Scientist: The target is VapC, a bacterial ribonuclease, and the binder is an antibody Fv.

The target sequence is: MIFVDASALIAIITGEPGADLLADRLESDVDRLCSAMSVWETVAGLSRSYSFAPAAAQLHVERFRAALRLRLVVMGEVEMNLALEAYGRYGRGCHKAALNMGNCFAYGCARAHGARLLYLGEDFAQTDLAWAE

The starting design is: VH: EVQLQESGPSLVKPSQTLSLTCSVTGDLIYDLKLSWIRKFPGNKLEYMGYINYIGESHYHPSLKSRISITRDTSKNQYYLQLNSVTTEDTATYYCASAGGSVWGAGTTVTVSS VL: DIVLTQSPATLSVTPGDSVSLSCRASQSVSFFLHWYQQKSHESPRLLIKYAKRLLSGIPSRFSGSGSGTDFTLSINSVETEDFGMYFCQQGKTYPYTFGGGTKLEIK

Folding the sequences together gives this model.
Amino acid sequence: MIFVDASALIAIITGEPGADLLADRLESDVDRLCSAMSVWETVAGLSRSYSFAPAAAQLHVERFRAALRLRLVVMGEVEMNLALEAYGRYGRGCHKAALNMGNCFAYGCARAHGARLLYLGEDFAQTDLAWAE
Amino acid sequence: EVQLQESGPSLVKPSQTLSLTCSVTGDLIYDLKLSWIRKFPGNKLEYMGYINYIGESHYHPSLKSRISITRDTSKNQYYLQLNSVTTEDTATYYCASAGGSVWGAGTTVTVSS
Amino acid sequence: DIVLTQSPATLSVTPGDSVSLSCRASQSVSFFLHWYQQKSHESPRLLIKYAKRLLSGIPSRFSGSGSGTDFTLSINSVETEDFGMYFCQQGKTYPYTFGGGTKLEIK
């Protein structure tokens, strides 16, 4: 079971260096999760970086989610509490991981489902959900 | 199963535009970018560029002024254009899936008068 | 650009020998180093991803090792179908680059 952070979604969609590793990891697991926040952050990131209108960026992300069979999970009280715990432990001003709100909810969702966290960058690499390889 | 096949002219005159097509059969869902690679005489390989899932193309800096990689998703086809060719562009041209797991058979293009 | 230097340029062996092919990067590529085989009149074939990950359908006599700047492809007990060119490729930093190749040939 794998939870896909917006950083990984954006990297795979745009074909950034390192994205092939993320795509390979996704292919190896049939249980693929994302959240409304991950989708929102991906749409926002594509809109800012590629000058898409939000509706056009949303269409690309929706087609991509369908192609990869990402299941949208609910962010409820359990996910919120785990996200707040992550903020206190790894948040900006508390830890070198410097997790922002989106990072904390991705962390919380992954923990709530017992999923591995798929990401690009150094933030999550400084946490106990770092991808061991 | 995914298959890739290059097509286009085998001979191009200097200063002309080289145009190649990569035809895709099968489902590329998990390989969401397509790359063009060429092999020069003498076994040197060059990664020319790729087009990503949203149709944005990225090029080798040395080719950026004269290369174009595009696609037509309704035909499952990807295109390479290389403008103002010289004899130094003589090579075998390949299209390949993301990560390099699937390659076309390659097409040899000679640039000669 | 990251330069990949492969050595030796040519390796002459008898079937049954074990061999090692070297790839050295001009700067760290971490584990983003891939190995391809290309036989005469064929397209490149991906053997190993991420320094050590053997692809499905590739014989277990192939293995990869290394990280950072120094990488090795090993073939335990070379078979006649293994003769051809071997290329390393880095996928860490765009533009991606290939090594100059090692030719594995029959002695």

Where does the antibody sit?

Colleague: On a mostly helical surface, with a hydrophobic patch around Ile13, Phe64 and Leu68, a loop from Gly15 to Gly18, and a helix presenting Asp20, Leu21 and Asp24. All structures and binding effects here are computed, with no experimental measurements behind them. H: and L: mark the antibody's heavy and light chains, each numbered sequentially, and unprefixed residues are the target's.

Scientist: What does the first step, L:Y50N/L:Y94F, do?

Colleague: Predicted binding is much weaker. In CDR-L2, L:Tyr50 lies against Leu21 and Asp24, hydrogen bonding to Asp24 and the backbone of Asp20 and Leu21. The shorter asparagine only grazes Leu21. Neither residue at L:94 makes lasting contact, so losing L:Tyr50 is the likelier cause.

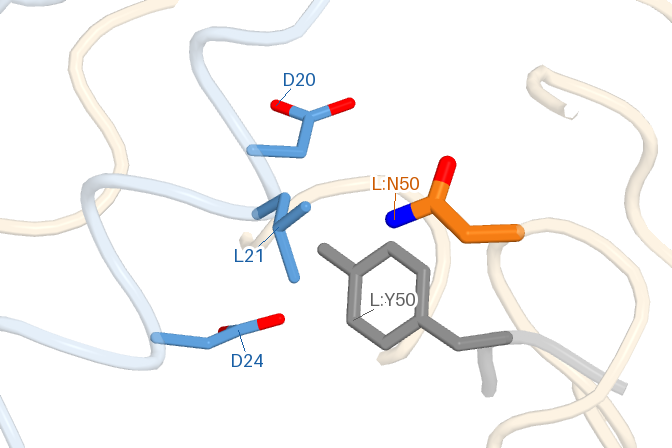
L:Y50N is shown near Asp20, Leu21 and Asp24, with the old side chain gray, the new one orange and target residues blue. Only one of the repeated predictions is pictured each time, with dashes for its possible hydrogen bonds; the text counts only contacts that most of the models share.

Scientist: And H:I29N/H:Y53S/L:F32I/L:R53L?

Colleague: This is a far poorer predicted binder than the starting design, with no reliable placement on the target. Originally H:Ile29 touches Ala67, L:Phe32 touches Leu21, and L:Arg53 pairs with Asp24. H:Tyr53, in CDR-H2, rests against Ile13 and Phe64, with a backbone hydrogen bond to Ile13. Shrinking the rings may remove important hydrophobic cover, but no single replacement can be blamed.

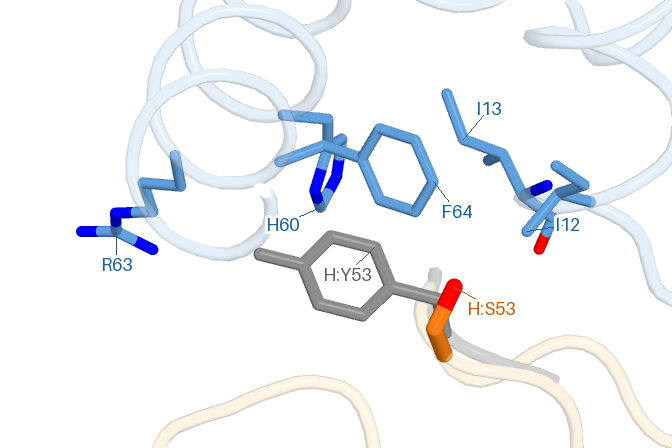
H:Y53S is overlaid on the earlier pose near Ile13 and Phe64.

Scientist: What about H:Y30I/H:Y53M/H:G99A/L:K92N?

Colleague: Together they are predicted to be harmless, with no clear gain, so the starting design stays. H:Met53 keeps the tyrosine's contacts and adds Ile12, suggesting that a long, nonpolar chain can substitute. H:Ala99 in CDR-H3 meets Asp20 more fully, while L:92 still only brushes Pro17. However, H:Ile30 gives up Glu27 and Leu68, and the H:Leu32 contact and L:Arg53 salt bridge disappear. Gains and losses may cancel.

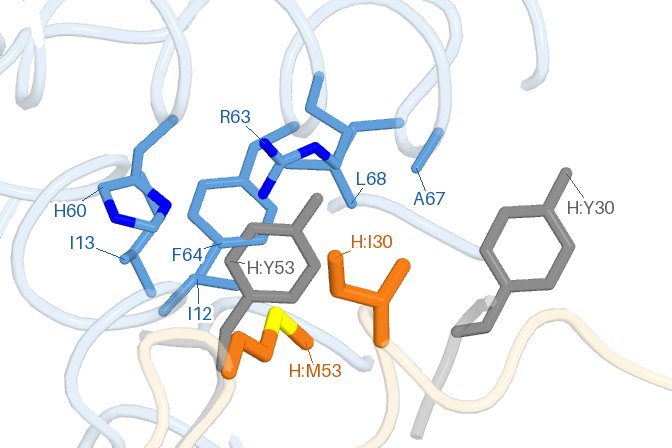
H:Y53M and H:Y30I are shown with Ile12, Ile13, Phe64 and Leu68.

Scientist: How does H:Y53A/H:I54Y/H:E56T/L:Y96V fare?

Colleague: Predicted binding is far weaker, and the pose is uncertain. Beforehand, H:Ile54 nestles among the target's Tyr50, Phe52 and His60, H:Glu56 also touches Tyr50, and L:Tyr96 skims Pro17. Alanine at H:53 could leave a gap, while tyrosine could crowd the space next door.

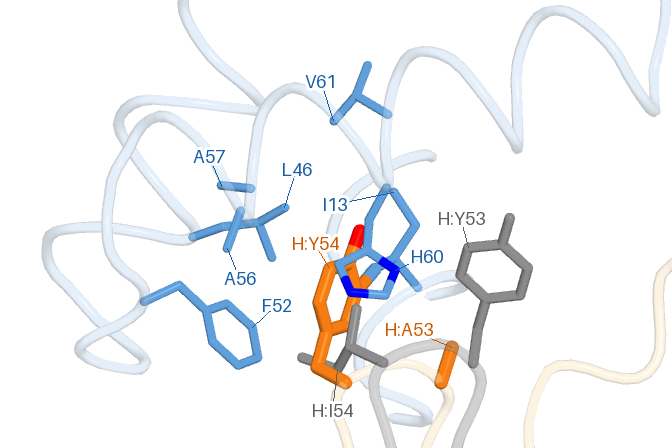
H:I54Y and H:Y53A are shown near Ile13, Phe52 and His60.

Scientist: What happens with H:L32F/H:E56Q?

Colleague: Predicted binding is stronger, and this becomes the best design so far. In CDR-H1, H:Leu32 touches Phe64, whereas phenylalanine reaches Ile12 and Ala23, plausibly filling the hydrophobic patch better. H:Gln56 keeps the contact with the target's Tyr50 while shedding a negative charge. H:Ile54 gains Ile13, and L:Arg53 loses its salt bridge. Either replacement could supply the benefit.

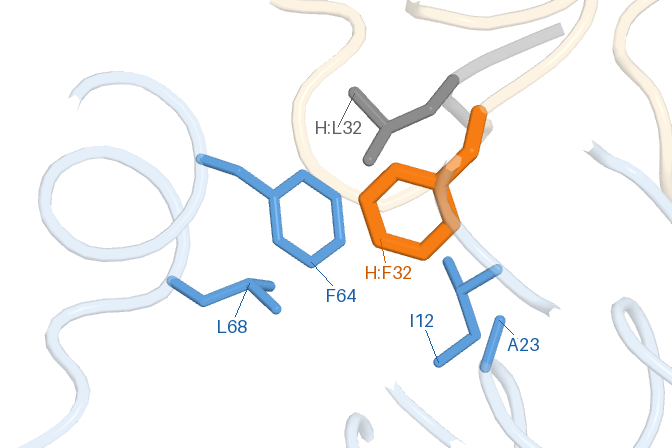
H:L32F is shown among Ile12, Ala23, Phe64 and Leu68.

Scientist: From there, what does H:F32L/H:Y50L/H:I54V/H:A98F give?

Colleague: A much poorer predicted binder, whose position cannot be trusted. It undoes the ring at H:32, shortens H:Ile54, and removes the H:Tyr50 hydroxyl, so the hydrogen bond to Gly15's backbone presumably goes too. It also adds bulk where H:Ala98 just reaches Asp20. Any of these could matter.

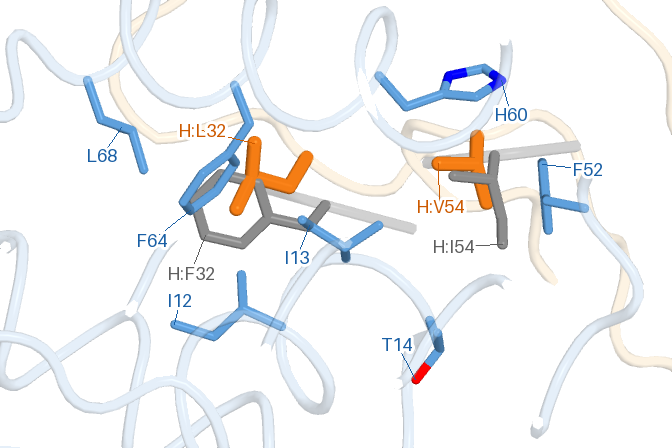
H:F32L and H:I54V are shown near Ile12, Ile13, Phe52 and Phe64.

Scientist: And H:K33M/H:I54T/H:A98N/L:K49N?

Colleague: That set is predicted to be very harmful, and no dependable pose emerges. H:Lys33 and the framework residue L:Lys49 form salt bridges with Asp20 and Asp24, respectively, which neutral side chains cannot reproduce. Threonine also brings a polar group to H:54, beside Ile13 and Phe52, and asparagine enlarges H:98 near Asp20. Lost charge pairing and poorer hydrophobic fit are both plausible explanations.

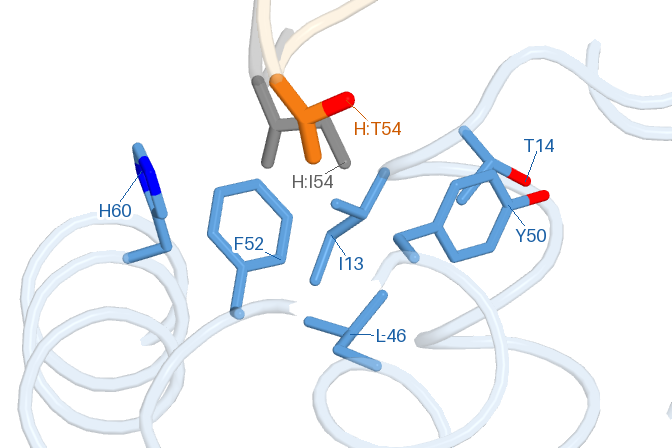
H:I54T is overlaid on the earlier pose near Ile13, Phe52 and His60.

Scientist: How about H:Y30H/L:Y50I?

Colleague: Predicted binding is weaker. In the best design so far, H:Tyr30 hydrogen bonds to Arg32 and lies against it and Leu68, whereas histidine touches only Glu27. L:Ile50 retains Leu21 but loses the tyrosine's hydrogen bonds. Both positions give up interactions, so the cost may be shared.

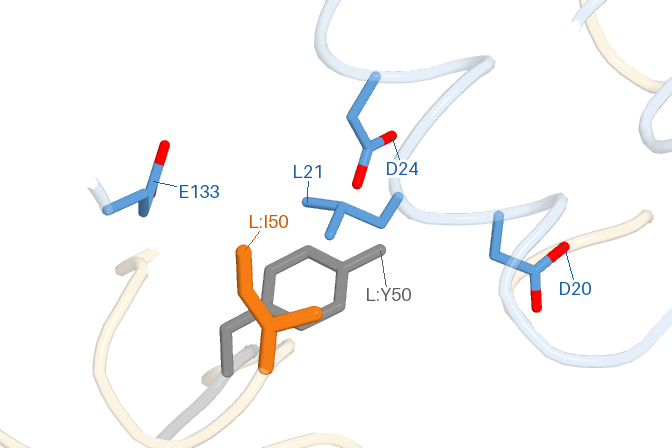
L:Y50I is shown with Asp20, Leu21 and Asp24.

Scientist: What comes of H:Y53I/L:F32Y?

Colleague: It is a poorer predicted binder. H:Ile53 preserves the backbone bond and the contacts with Ile13 and Phe64, L:Tyr32 in CDR-L1 still meets Leu21, and H:Phe32 even gains Gly15. The contacts don't explain the decline.

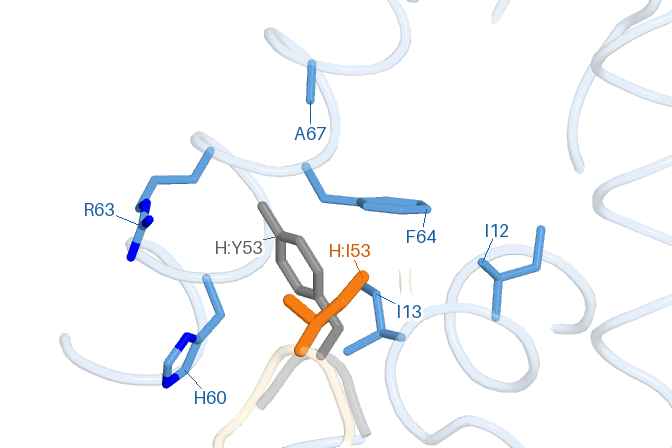
H:Y53I is shown near Ile12, Ile13 and Phe64.

Scientist: And H:Y53D/L:F31M/L:Y50F/L:Y96L?

Colleague: Predicted binding is much weaker, with the placement unresolved. Aspartate would bring a charge against Ile13 and Phe64, and phenylalanine at L:50 lacks the hydroxyl that suits the polar groups around Asp24. The L:Phe31 ring on Leu21 and the L:Tyr96 ring near Pro17 also go, so the causes cannot be separated.

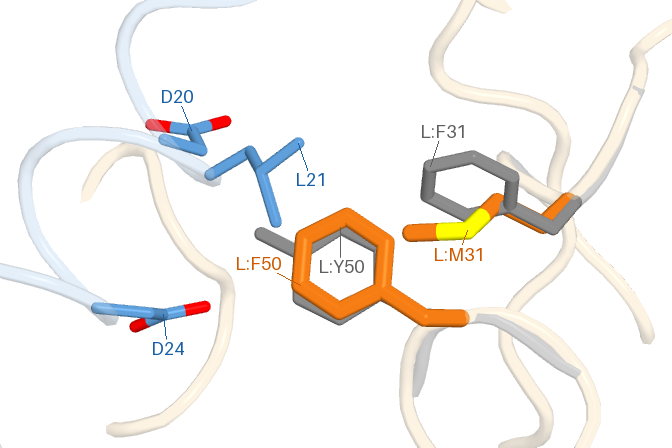
L:Y50F and L:F31M are overlaid on the earlier pose near Asp20, Leu21 and Asp24.

Scientist: What is the effect of H:I29V/L:K49Y?

Colleague: The pair is predicted to be very harmful and yields no convincing pose. Valine only trims the side chain touching Ala67, whereas tyrosine replaces the lysine paired with Asp24 with a bulky, neutral ring. I suspect L:K49Y more, though that is an inference.

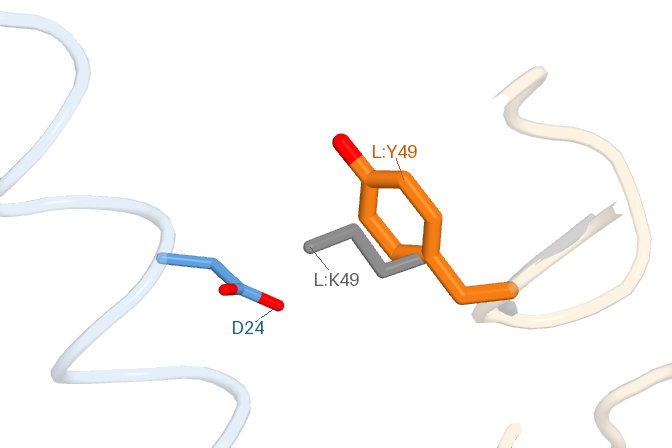
L:K49Y is overlaid on the earlier pose beside Asp24.

Scientist: How does L:F32W/L:Y50M turn out?

Colleague: It is a far poorer predicted binder. L:Trp32 touches Gly18 instead of Leu21, and L:Phe31 loses Leu21 too. L:Met50 keeps that contact but none of the tyrosine's hydrogen bonds, while L:Arg53 ends up near the like-charged Arg25. The light chain's fit around this helix appears disrupted.

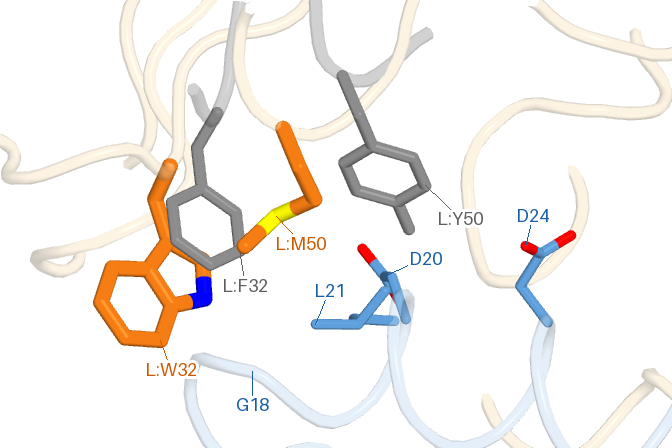
L:Y50M and L:F32W are shown with Gly18, Asp20, Leu21 and Asp24.

Scientist: What about H:Y30F/H:K33Y/H:Y53F/L:F32L?

Colleague: Predicted binding is essentially unchanged, so the best design so far stands. H:Phe30 loses the hydrogen bond to Arg32 but spans Glu27, Arg32 and Leu68. H:Tyr33 trades the salt bridge with Asp20 for a hydrogen bond and close packing. H:Phe53 keeps the old contacts and adds Arg63, so that hydroxyl seems dispensable. L:Leu32 loses Leu21 and L:Lys49 fits less closely against Asp24, perhaps offsetting gains.

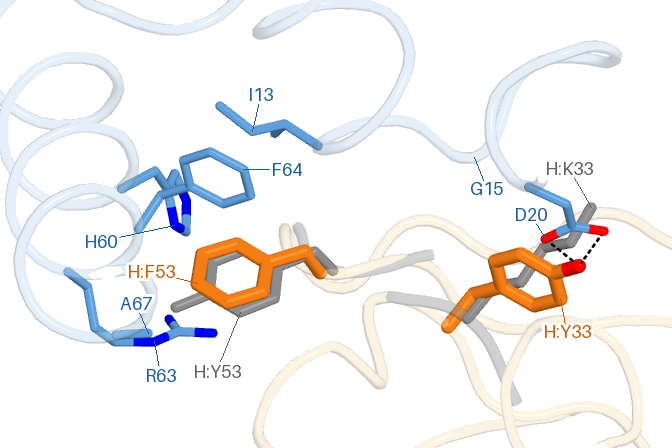
H:Y53F and H:K33Y are shown with Ile13, Asp20, Arg63 and Phe64.

Scientist: And H:N52D/H:Y53N/H:I54Y/H:A98P?

Colleague: These are predicted to be very harmful, leaving the binding mode in doubt. H:Asn52 hydrogen bonds to Thr14's backbone, and aspartate lacks its side-chain donor. H:53 becomes small and polar, H:54 becomes bulky, and proline may constrain CDR-H3 near Asp20. The close fit of CDR-H2 probably suffers.

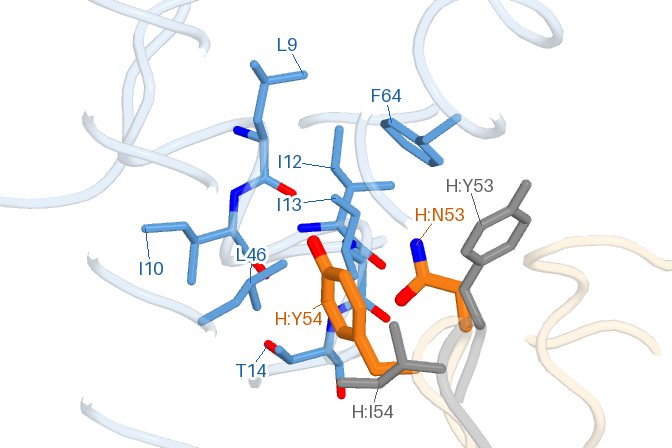
H:I54Y and H:Y53N are overlaid on the earlier pose near Ile13, Thr14 and Phe64.

Scientist: What does H:Y30N/H:N52Q/H:Y53K/L:R53Y do?

Colleague: Predicted binding is far weaker, without a credible pose. Asparagine removes the ring lying on Arg32 and Leu68, glutamine may be too long for the Thr14 bond, and lysine brings a charge to the hydrophobic patch. L:Arg53 only grazes Asp24 beforehand, so the heavy-chain replacements seem likelier causes.

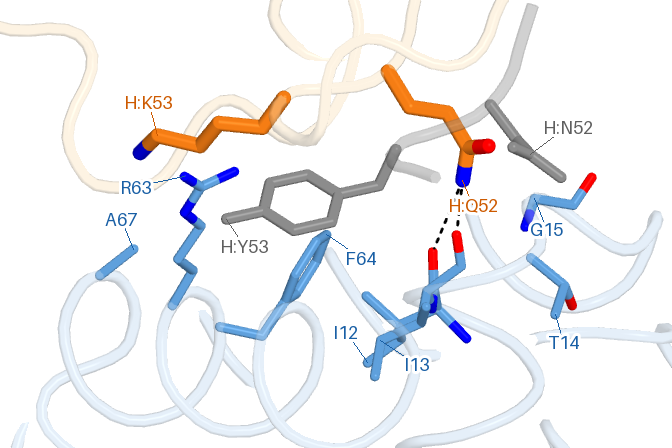
H:N52Q and H:Y53K are shown near Ile13, Thr14 and Phe64.

Scientist: How does H:I29A/H:Y30F/H:D31Q/H:K33Y fare?

Colleague: This is a better predicted binder and becomes the best design so far. Among these CDR-H1 replacements, H:Phe30 again covers Glu27, Arg32 and Leu68, and H:Tyr33 lies against Asp20 with a hydrogen bond. H:Ala29 releases Ala67, H:31 makes no lasting contact before or after, and L:Lys49 loses some packing. The same new rings brought no net gain earlier, so retaining H:Tyr53 and L:Phe32, or changing H:29 and H:31, may make the difference.

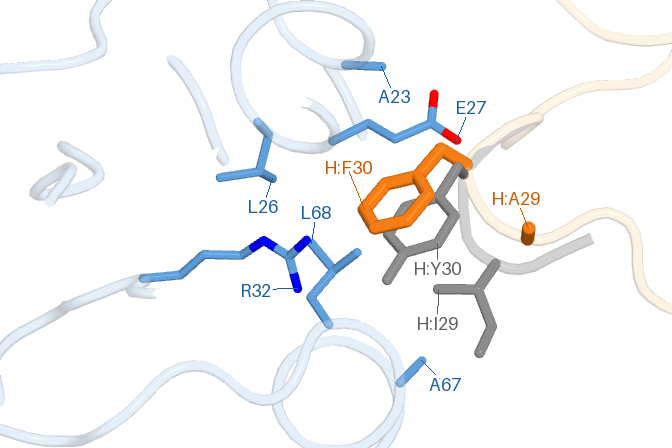
H:Y30F and H:I29A are shown with Glu27, Arg32, Ala67 and Leu68.

Scientist: Which design is best overall?

Colleague: That one, carrying H:I29A/H:Y30F/H:D31Q/H:L32F/H:K33Y/H:E56Q and the original light chain. Its predicted binding is much stronger than the starting design's, though the modelled interface is only moderately certain.

Its sequence is: VH: EVQLQESGPSLVKPSQTLSLTCSVTGDLAFQFYLSWIRKFPGNKLEYMGYINYIGQSHYHPSLKSRISITRDTSKNQYYLQLNSVTTEDTATYYCASAGGSVWGAGTTVTVSS VL: DIVLTQSPATLSVTPGDSVSLSCRASQSVSFFLHWYQQKSHESPRLLIKYAKRLLSGIPSRFSGSGSGTDFTLSINSVETEDFGMYFCQQGKTYPYTFGGGTKLEIK

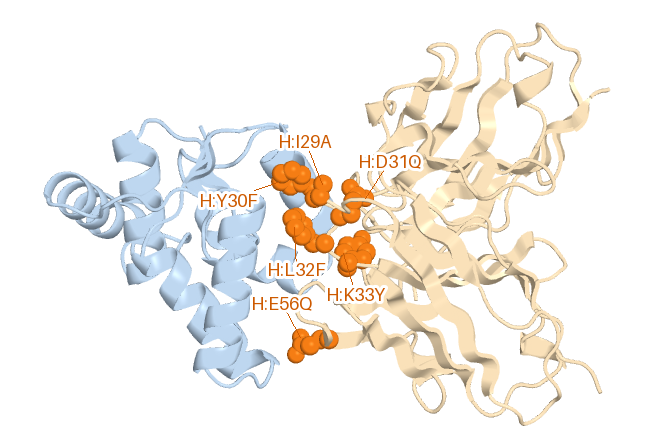
The final complex is shown with the target pale blue, the binder pale orange and side chains that differ from the start as orange spheres.

Scientist: So what does this target want from a binder?

Colleague: The predictions favor aromatic cover of the hydrophobic patch: H:Phe30 over Arg32 and Leu68, H:Phe32 among Ile12, Ala23, Phe64 and Leu68, and H:Tyr53 against Ile13 and Phe64. Phenylalanine or methionine also seems tolerated at H:53. Alongside, they favor H:Ile54 between Ile13, Phe52 and His60, with H:Asn52 and H:Tyr50 bonding to the backbone of Thr14 and Gly15.

On the acidic helix, they favor hydrogen-bond donors and a positive charge: H:Tyr33 at Asp20, and L:Tyr50 and L:Lys49 at Asp24, with L:Phe31 and L:Phe32 covering Leu21.

They argue against small or charged residues at H:53, reshaping H:Ile54, and replacing H:Asn52, L:Lys49 or L:Tyr50. Because every step combines replacements, each of these preferences remains an inference.